A binder for this site on the Ylxp-like protein from Clostridium faces a mixed chemical problem. A helix lies beside a set of strands, and together they present aromatic and aliphatic side chains, acidic groups and backbone available for hydrogen bonding. Covering the greasy parts displaces water favorably, but any polar group buried along the way needs a new partner.

The target sequence: MIIGTAEIVIRISWANSLKEKRMVSRSILAKIKNKFNISVAEIENMDEHKKLTIGLCCVSNSTNKSNEIINEVINFIYDNTEGEVIDVFTEIL

The starting binder, a nanobody: QVQLVESGGGLVQPGRSLRLSCAASGYTGTIYSVAWYRQAPGKQRELVASIIGDRSINYADSVKGRFTISRDNGKNTVYLQMNSLKPEDTAVYYCNVGARDYWGQGTQVTVSS

In silico complex, binder last:
């Protein structure tokens, strides 16, 4: 069993409140969940309204497949986020 | 645990080129986010170049057009190609992977006549 993980940090420079950040967070998380069969959530920086930290994981039978899934989700985030991706960290377990 | 090893530094004459490498061991994912920093004696560490996937590449103004950052996912290695080197590029160069605050010992680059 291979577990792929990723942490993605998104800067939302225009957000001036946690309400505005939560709108962005809810939107992108819903889109990811609709497109991909993975576990995804906001995992850090809950009190920072200009920074959204998304964690995700997937299960597969190979390192190559896990990297493919993670790459697809990361590209989807780039294409569908209302903020700027400023960091990505991935790990295969 | 993740370990980063920078290499490729050295003493070169102005106008010459160097290629720095950053190799990650103990890292099992794809390297998406990498930055190169440099620190000259008595100065603060400054960002030189950063890359996130194939979507976000940034350079300090002082190196634009001369330096190129790239990554090789098949080898978990990141590169900094430094062309047209100047004496002001003299520094210890460090790589950093993601927000994980992983740093190596650095590699010395000295540009002098």
């Amino acid at each position: 069993m291979i577990i792929g993980t990723a942490e993605i940090v998104i800067r939302i420079s225009w957000a001036n409140s946690l309400k505005e950040k939560r709108m962005v967070s809810r939107s992108i998380l819903a889109k990811i969940k609709n497109k991909f069969n993975i576990s995804v959530a906001e995992i850090e920086n809950m009190d920072e309204h200009k920074k959204l930290t998304i964690g995700l994981c997937c299960v597969s039978n190979s390192t190559n497949k896990s990297n493919e899934i993670i790459n697809e989700v990361i590209n989807f985030i780039y294409d569908n986020t209302e903020g700027e991706v400023i960091d990505v960290f991935t790990e295969i377990l | 645990q993740v370990q980063l090893v920078e290499s490729g530094g050295g003493l070169v004459q102005p106008g010459r080129s160097l290629r720095l490498s950053c190799a990650a061991s103990g890292y099992t994912g794809t390297i998406y986010s990498v930055a190169w920093y440099r620190q000259a004696p008595g100065k603060q560490r400054e960002l030189v170049a950063s890359i996130i996937g194939d979507r976000s590449i940034n350079y300090a103004d002082s190196v634009k057009g001369r330096f190129t950052i790239s990554r090789d996912n098949g080898k978990n290695t990141v590169y900094l190609q430094m062309n047209s080197l100047k004496p002001e590029d003299t520094a210890v160069y460090y790589c950093n992977v993601g927000a994980r605050d992983y740093w190596g010992q650095g590699t010395q680059v000295t540009v002098s006549s």

Residues are numbered sequentially along each chain, not by an antibody scheme. All structures and binding effects here are computed rather than measured, and they may be mistaken.

At the start, the binder's CDR1 loop runs along the target strand from Asp87 to Ile92 and reaches the helix. CDR2 sits by the target's helical Tyr78, and CDR3 by its Phe89 and Glu7. Each mutant carries one or two swaps in the binder and is compared with the parent, the best design up to that point.

The binder bearing isoleucine in place of Tyr27 is predicted to engage the target less tightly than the parent does. This CDR1 tyrosine rests against the target's Phe89 and hydrogen-bonds to Thr90, including its backbone. Isoleucine has neither ring nor hydroxyl, a plausible reason for the loss, though the mutant's pose is too uncertain to read.

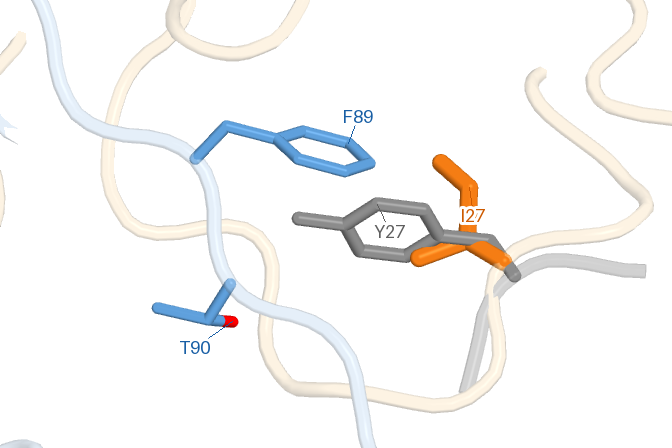
Isoleucine (orange) in place of Tyr27 (gray), with the target's Phe89 and Thr90 in blue. Throughout, dashed lines are the polar contacts of just the one model drawn; a bond that most other predictions lack is treated as absent in the text.

With aspartate in place of Tyr102, the modelled grip on the target loosens. The CDR3 tyrosine also leans on the target's Phe89, and a small carboxylate is presumably a poor neighbor for that ring. Again there is no reliable pose, and the starting design remains the parent.

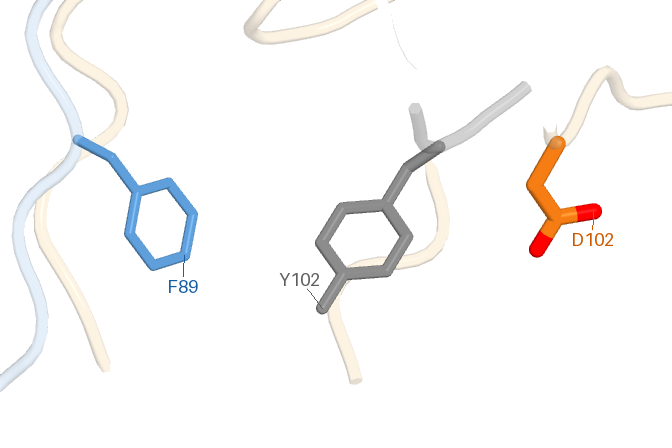
Aspartate in place of Tyr102, laid onto the parent's pose beside the target's Phe89.

Together, valine in place of Thr30 and arginine in place of Ala99 push predicted binding upward. In CDR1, position 30 keeps its backbone hydrogen bond to the target's Thr90. In CDR3, alanine offers only a backbone bond to the target's Asp87, whereas arginine lies along Val9, Asp87 and Phe89 and forms salt bridges with Glu7 and Glu44. The binder's Arg55 and Ser56 also gain hydrogen bonds to the helix. Charge pairing is an attractive explanation, but this mutant cannot separate the swaps. Both pass into the new parent.

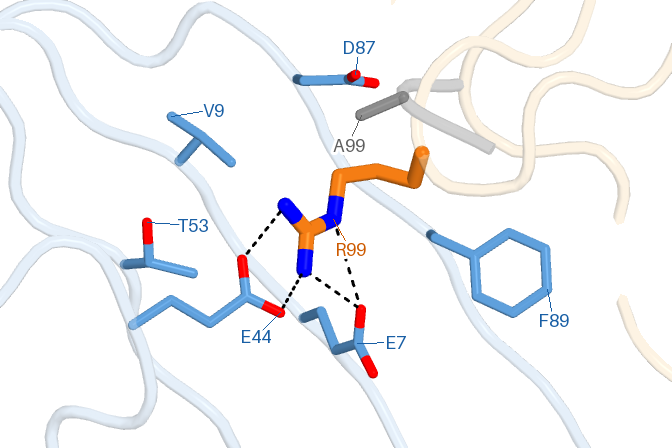
Arginine in place of Ala99, among target residues including Glu7, Val9, Glu44, Asp87 and Phe89.

The mutant with isoleucine in place of Gly53 gains a great deal of predicted affinity. Glycine at this CDR2 position makes no lasting contact, while isoleucine settles against Ile74 and Tyr78 on the target helix, probably covering nonpolar surface that was going unused. The binder's Val30 also comes to touch the target's Asn67. This mutant becomes the parent.

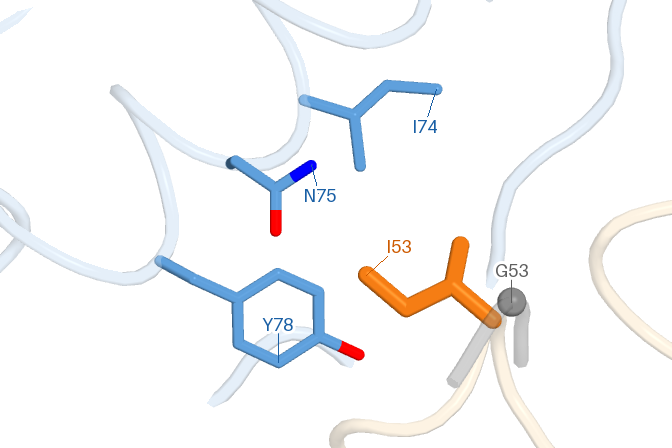
Isoleucine in place of Gly53, by the target's Ile74, Asn75 and Tyr78.

Computed binding strength with isoleucine in place of Arg55 seems far lower than for the parent. This CDR2 arginine lies against the target's Tyr78, hydrogen-bonds to Asn75 and pairs with Asp79. A hydrocarbon side chain cannot supply the polar interactions, which may explain the drop, although no dependable pose emerges.

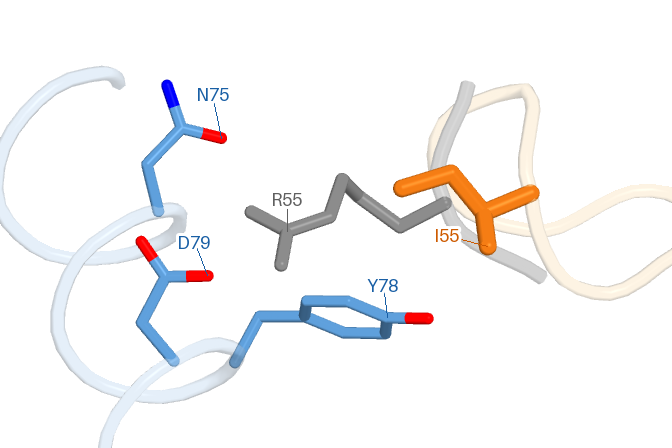
Isoleucine in place of Arg55, near the target's Asn75, Tyr78 and Asp79.

Judged against the parent, the predicted hold with glycine in place of Ser56 and lysine in place of Arg100 is much looser. In CDR2, glycine gives up serine's hydrogen bond to the target's Tyr78 and only grazes it. In CDR3, lysine retains arginine's salt bridge to the target's Glu7 and its contact with Phe89. The lost bond is the visible change, but either swap could be responsible.

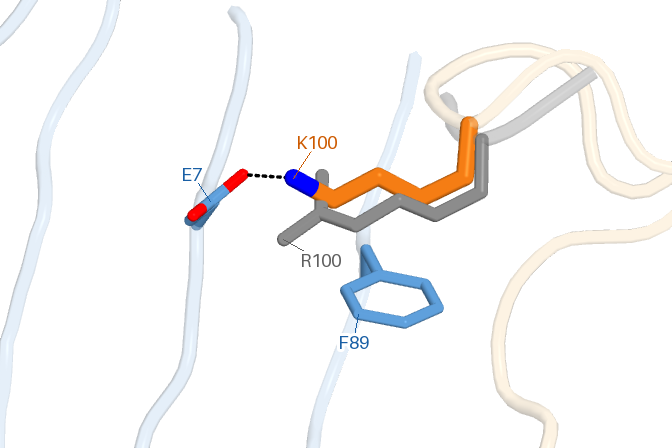
Lysine in place of Arg100, with the target's Glu7 and Phe89.

The binder bearing threonine in place of Ile53 and glycine in place of Tyr102 is expected to engage the target less tightly than the parent. Threonine touches and hydrogen-bonds to the target's Tyr78 but misses Ile74, and glycine leaves Phe89 altogether. The binder's Ile52 and Arg55 also lose contacts with the helix. Both swaps shed nonpolar contact, so the blame cannot be assigned to one.

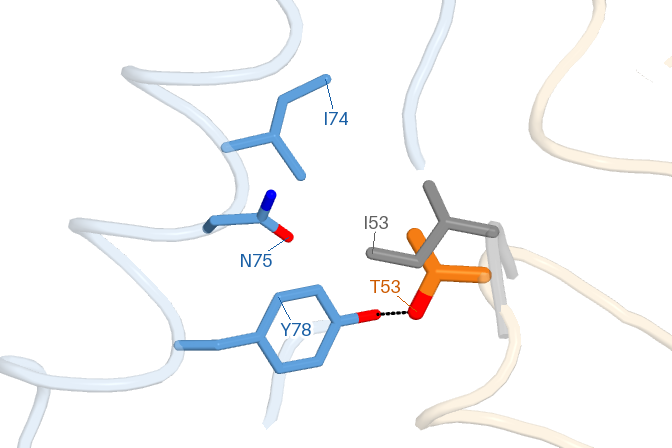
Threonine in place of Ile53, by the target's Ile74, Asn75 and Tyr78.

With asparagine in place of Ser56, the predicted grip loosens. Asparagine preserves the hydrogen bond to the target's Tyr78 and even adds packing against it, so the contacts do not explain the loss. Touching more of the target need not help.

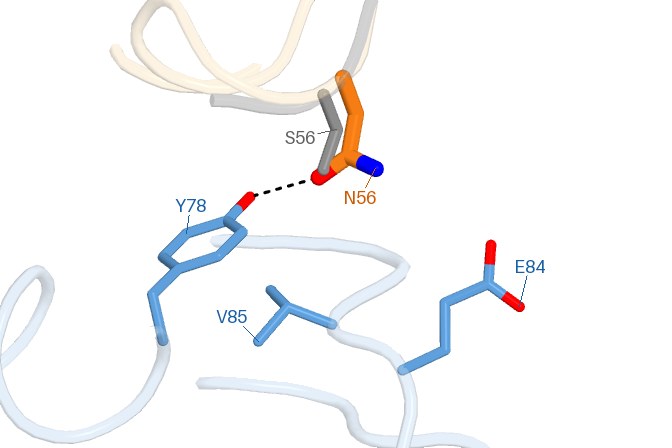
Asparagine in place of Ser56, near the target's Tyr78, Glu84 and Val85.

Tyrosine in place of Arg55 pushes predicted binding sharply downward. The pose is uncertain, but tyrosine, though able to pack and hydrogen-bond, cannot replace the salt bridge to the target's Asp79. Taken with the isoleucine mutant, this suggests that charge and flexible reach matter here.

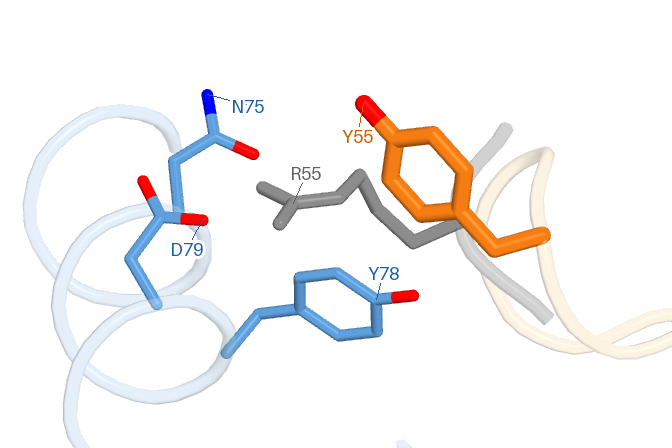
Tyrosine in place of Arg55, near the target's Asn75, Tyr78 and Asp79.

The mutant with glycine in place of Arg100 loses much of its predicted affinity. The salt bridge to the target's Glu7 and the packing on Phe89 both vanish, and the binder's Val97 and Arg99 slip off Phe89 too. Arg100 may therefore help seat the surrounding loop.

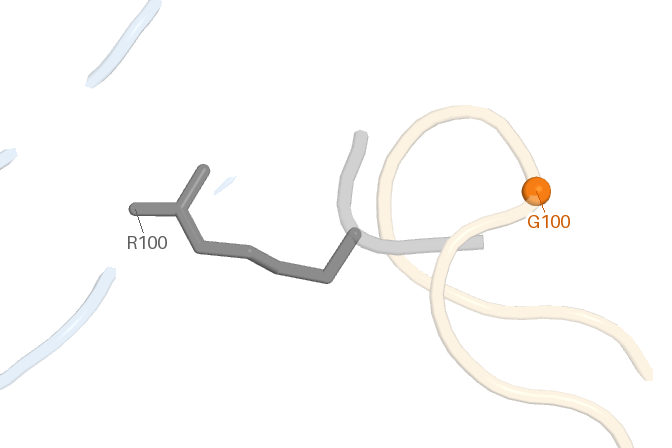
Glycine in place of Arg100, with the parent laid onto the mutant's pose and no target residue near enough to draw.

Computed binding strength with proline in place of Gly98 seems higher than for the parent. Either residue only brushes the target's Asp87, so contacts offer no explanation. Proline restricts the backbone and might hold CDR3 in a shape suited to binding. The swap is carried forward.

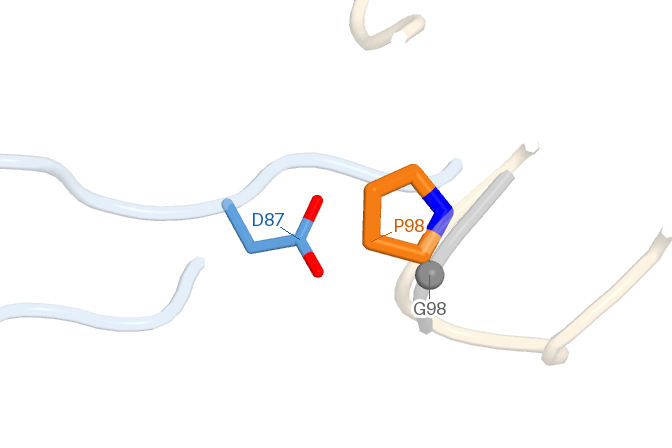
Proline in place of Gly98, beside the target's Asp87.

Judged against this new parent, the modelled hold with methionine in place of Val30 is neither firmer nor looser. Both residues touch the target's Asn67 and bond to Thr90 through their backbone. Elsewhere the binder's Ile53 regains a touch on Ile74, which comes and goes between models, while its Tyr32 loses Asn71. Valine stays.

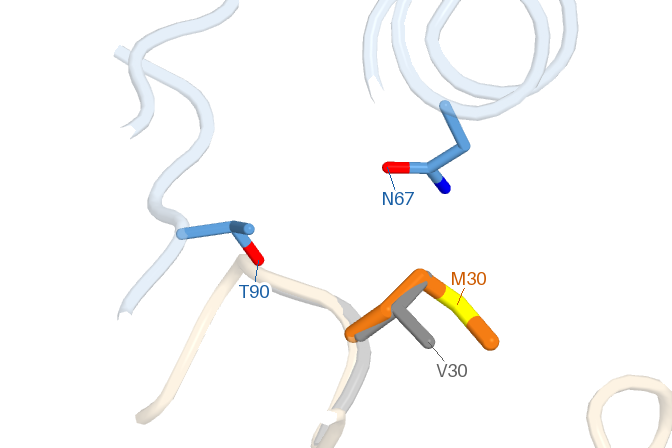
Methionine in place of Val30, with the target's Asn67 and Thr90.

The binder bearing glutamate in place of Arg100 is predicted to engage the target far less tightly than the parent. Glutamate loses the salt bridge to the target's Glu7, which it probably repels, and hardly reaches Phe89. The binder's Ser33, Val97 and Arg99 lose some packing as well. As with glycine, the disturbance spreads beyond the swapped position.

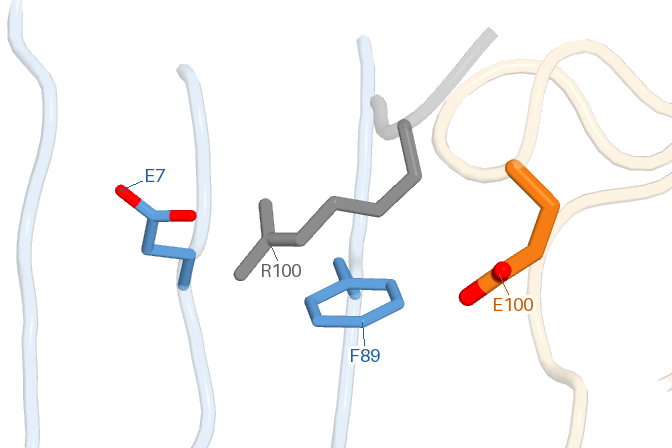
Glutamate in place of Arg100, with the target's Glu7 and Phe89.

With threonine in place of Val30 and glycine in place of Pro98, both starting residues, the predicted grip loosens. Threonine keeps the backbone bond to the target's Thr90 but loses Asn67, and glycine still just skims Asp87. The binder's Tyr32 loses Asn71 and its Ile53 touches Ile74, as in the methionine mutant. Since proline helps on its own, its removal could account for the result, leaving valine's value unsettled.

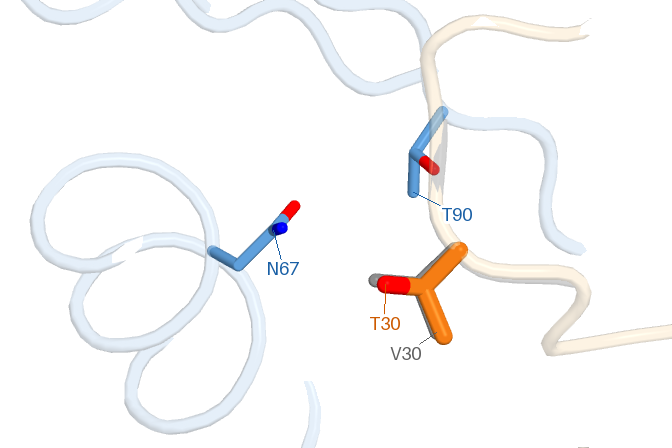
Threonine in place of Val30, with the target's Asn67 and Thr90.

Serine in place of Arg99 pushes predicted binding downward. Serine keeps the backbone bond to the target's Asp87 and still touches Phe89, but reaches neither Val9 nor the charges of Glu7 and Glu44. The binder's Tyr102 also comes off Phe89. This single swap supports a role for the arginine side chain itself.

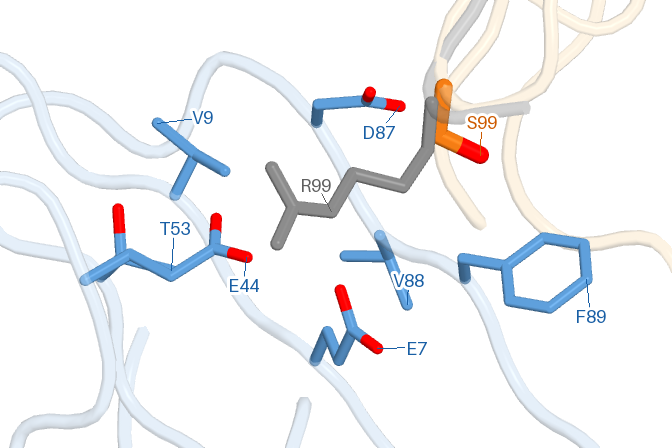
Serine in place of Arg99, among target residues including Glu7, Val9, Glu44, Asp87 and Phe89.

The mutant with histidine in place of Arg99 also loses predicted affinity. Histidine packs against the target's Glu7 and Phe89 and hydrogen-bonds to Glu7, but forms no salt bridge and lets go of Val9 and Asp87. A new pairing of the binder's Arg100 with the target's Glu91 does not compensate. Shorter and mostly neutral, histidine apparently cannot span the acidic residues as arginine does.

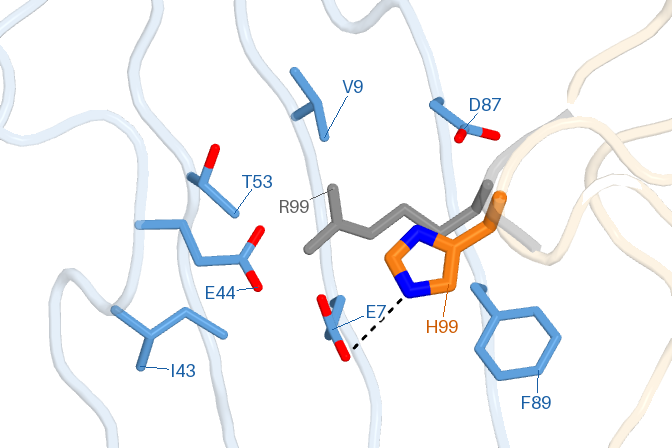
Histidine in place of Arg99, among target residues including Glu7, Val9, Glu44, Asp87 and Phe89.

Computed binding strength with serine in place of Thr28 seems level with the parent. Both CDR1 residues touch the target's Ile92 and hydrogen-bond to its backbone, so threonine's methyl group appears dispensable. The parent is unchanged.

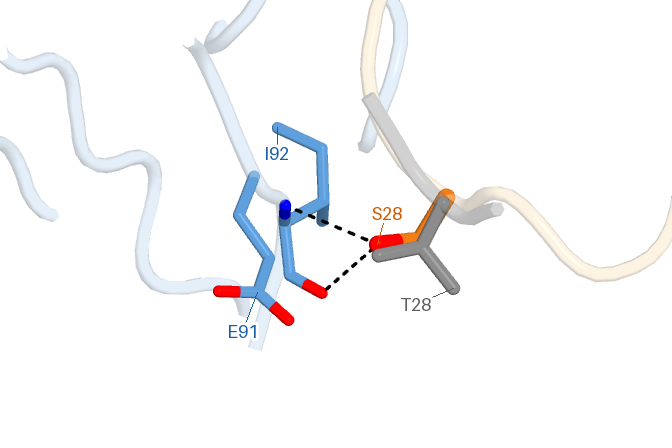
Serine in place of Thr28, by the target's Glu91 and Ile92.

Judged against the parent, the predicted hold with leucine in place of Ile31 is firmer. Neither CDR1 residue makes sustained contact with the target, and the only other change is that the binder's Ile52 loses Val85. The gain is unexplained by contacts and might reflect packing within the binder. Leucine joins the parent.

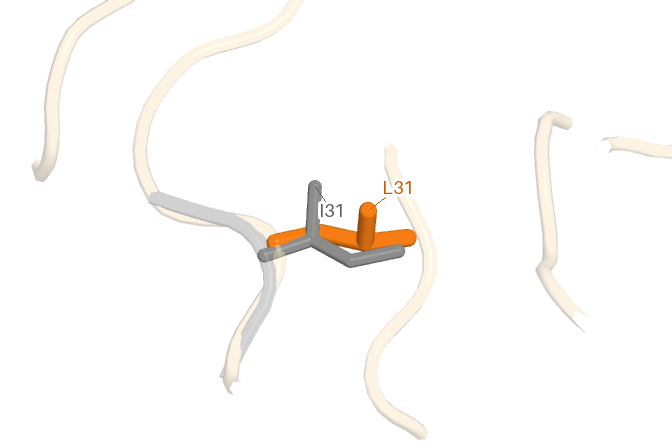
Leucine in place of Ile31, with no target residue near enough to draw.

The binder bearing leucine in place of Ile53 is expected to engage the target about as tightly as the parent. Here isoleucine rests on the target's Tyr78, whereas leucine rests on Ile74. Either way of covering the helix seems to serve, and isoleucine is retained.

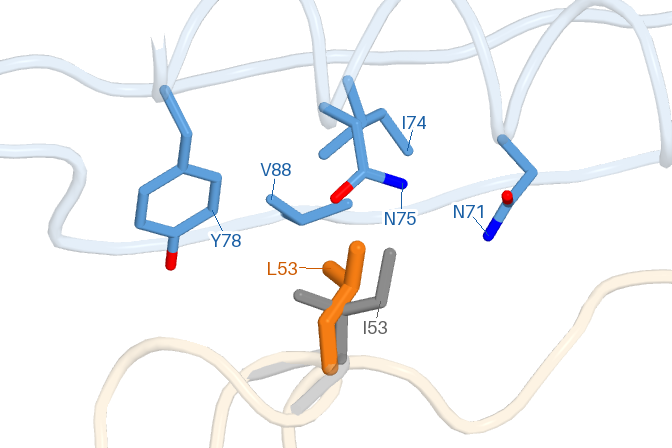
Leucine in place of Ile53, among target residues including Ile74 and Tyr78.

The best design overall carries Val30, Leu31, Ile53, Pro98 and Arg99. It is predicted to bind far more strongly than the starting nanobody, with a confidently modelled interface.

Its sequence: QVQLVESGGGLVQPGRSLRLSCAASGYTGVLYSVAWYRQAPGKQRELVASIIIDRSINYADSVKGRFTISRDNGKNTVYLQMNSLKPEDTAVYYCNVPRRDYWGQGTQVTVSS

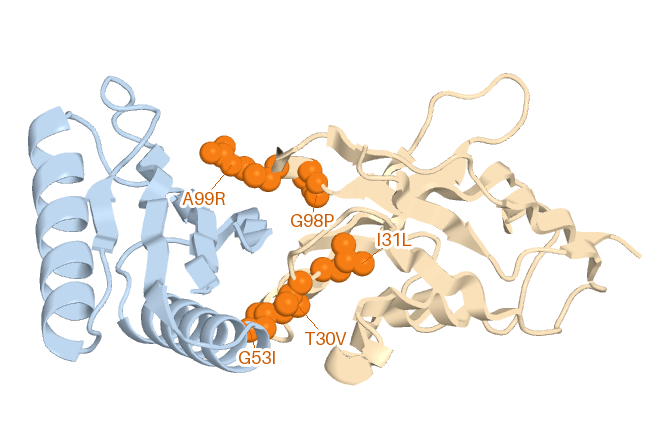
The final complex, with the target pale blue, the binder pale orange and the side chains that differ from the start as orange spheres.

For this target, the predictions favor nonpolar cover flanked by positive charge. On the helix, they favor isoleucine or leucine at binder position 53 over the target's Ile74 and Tyr78, arginine at 55 reaching Asn75 and Asp79, and serine at 56 bonding to Tyr78. On the strands, they favor arginines at binder positions 99 and 100 for the target's Glu7, with Arg99 also reaching Glu44, and tyrosines at 27 and 102 against Phe89. The binder's Tyr32, Ser33 and Ile52 also sit in the modelled interface, but no swap probes them.

Binder position 28 accepts threonine or serine, and 30 accepts valine or methionine. Proline at 98 and leucine at 31 are favored despite little or no target contact. The predictions argue against neutral replacements for the interface arginines, acids at 100 or 102, loss of the tyrosines around Phe89, asparagine at 56, and leaving the helix uncovered with glycine at 53.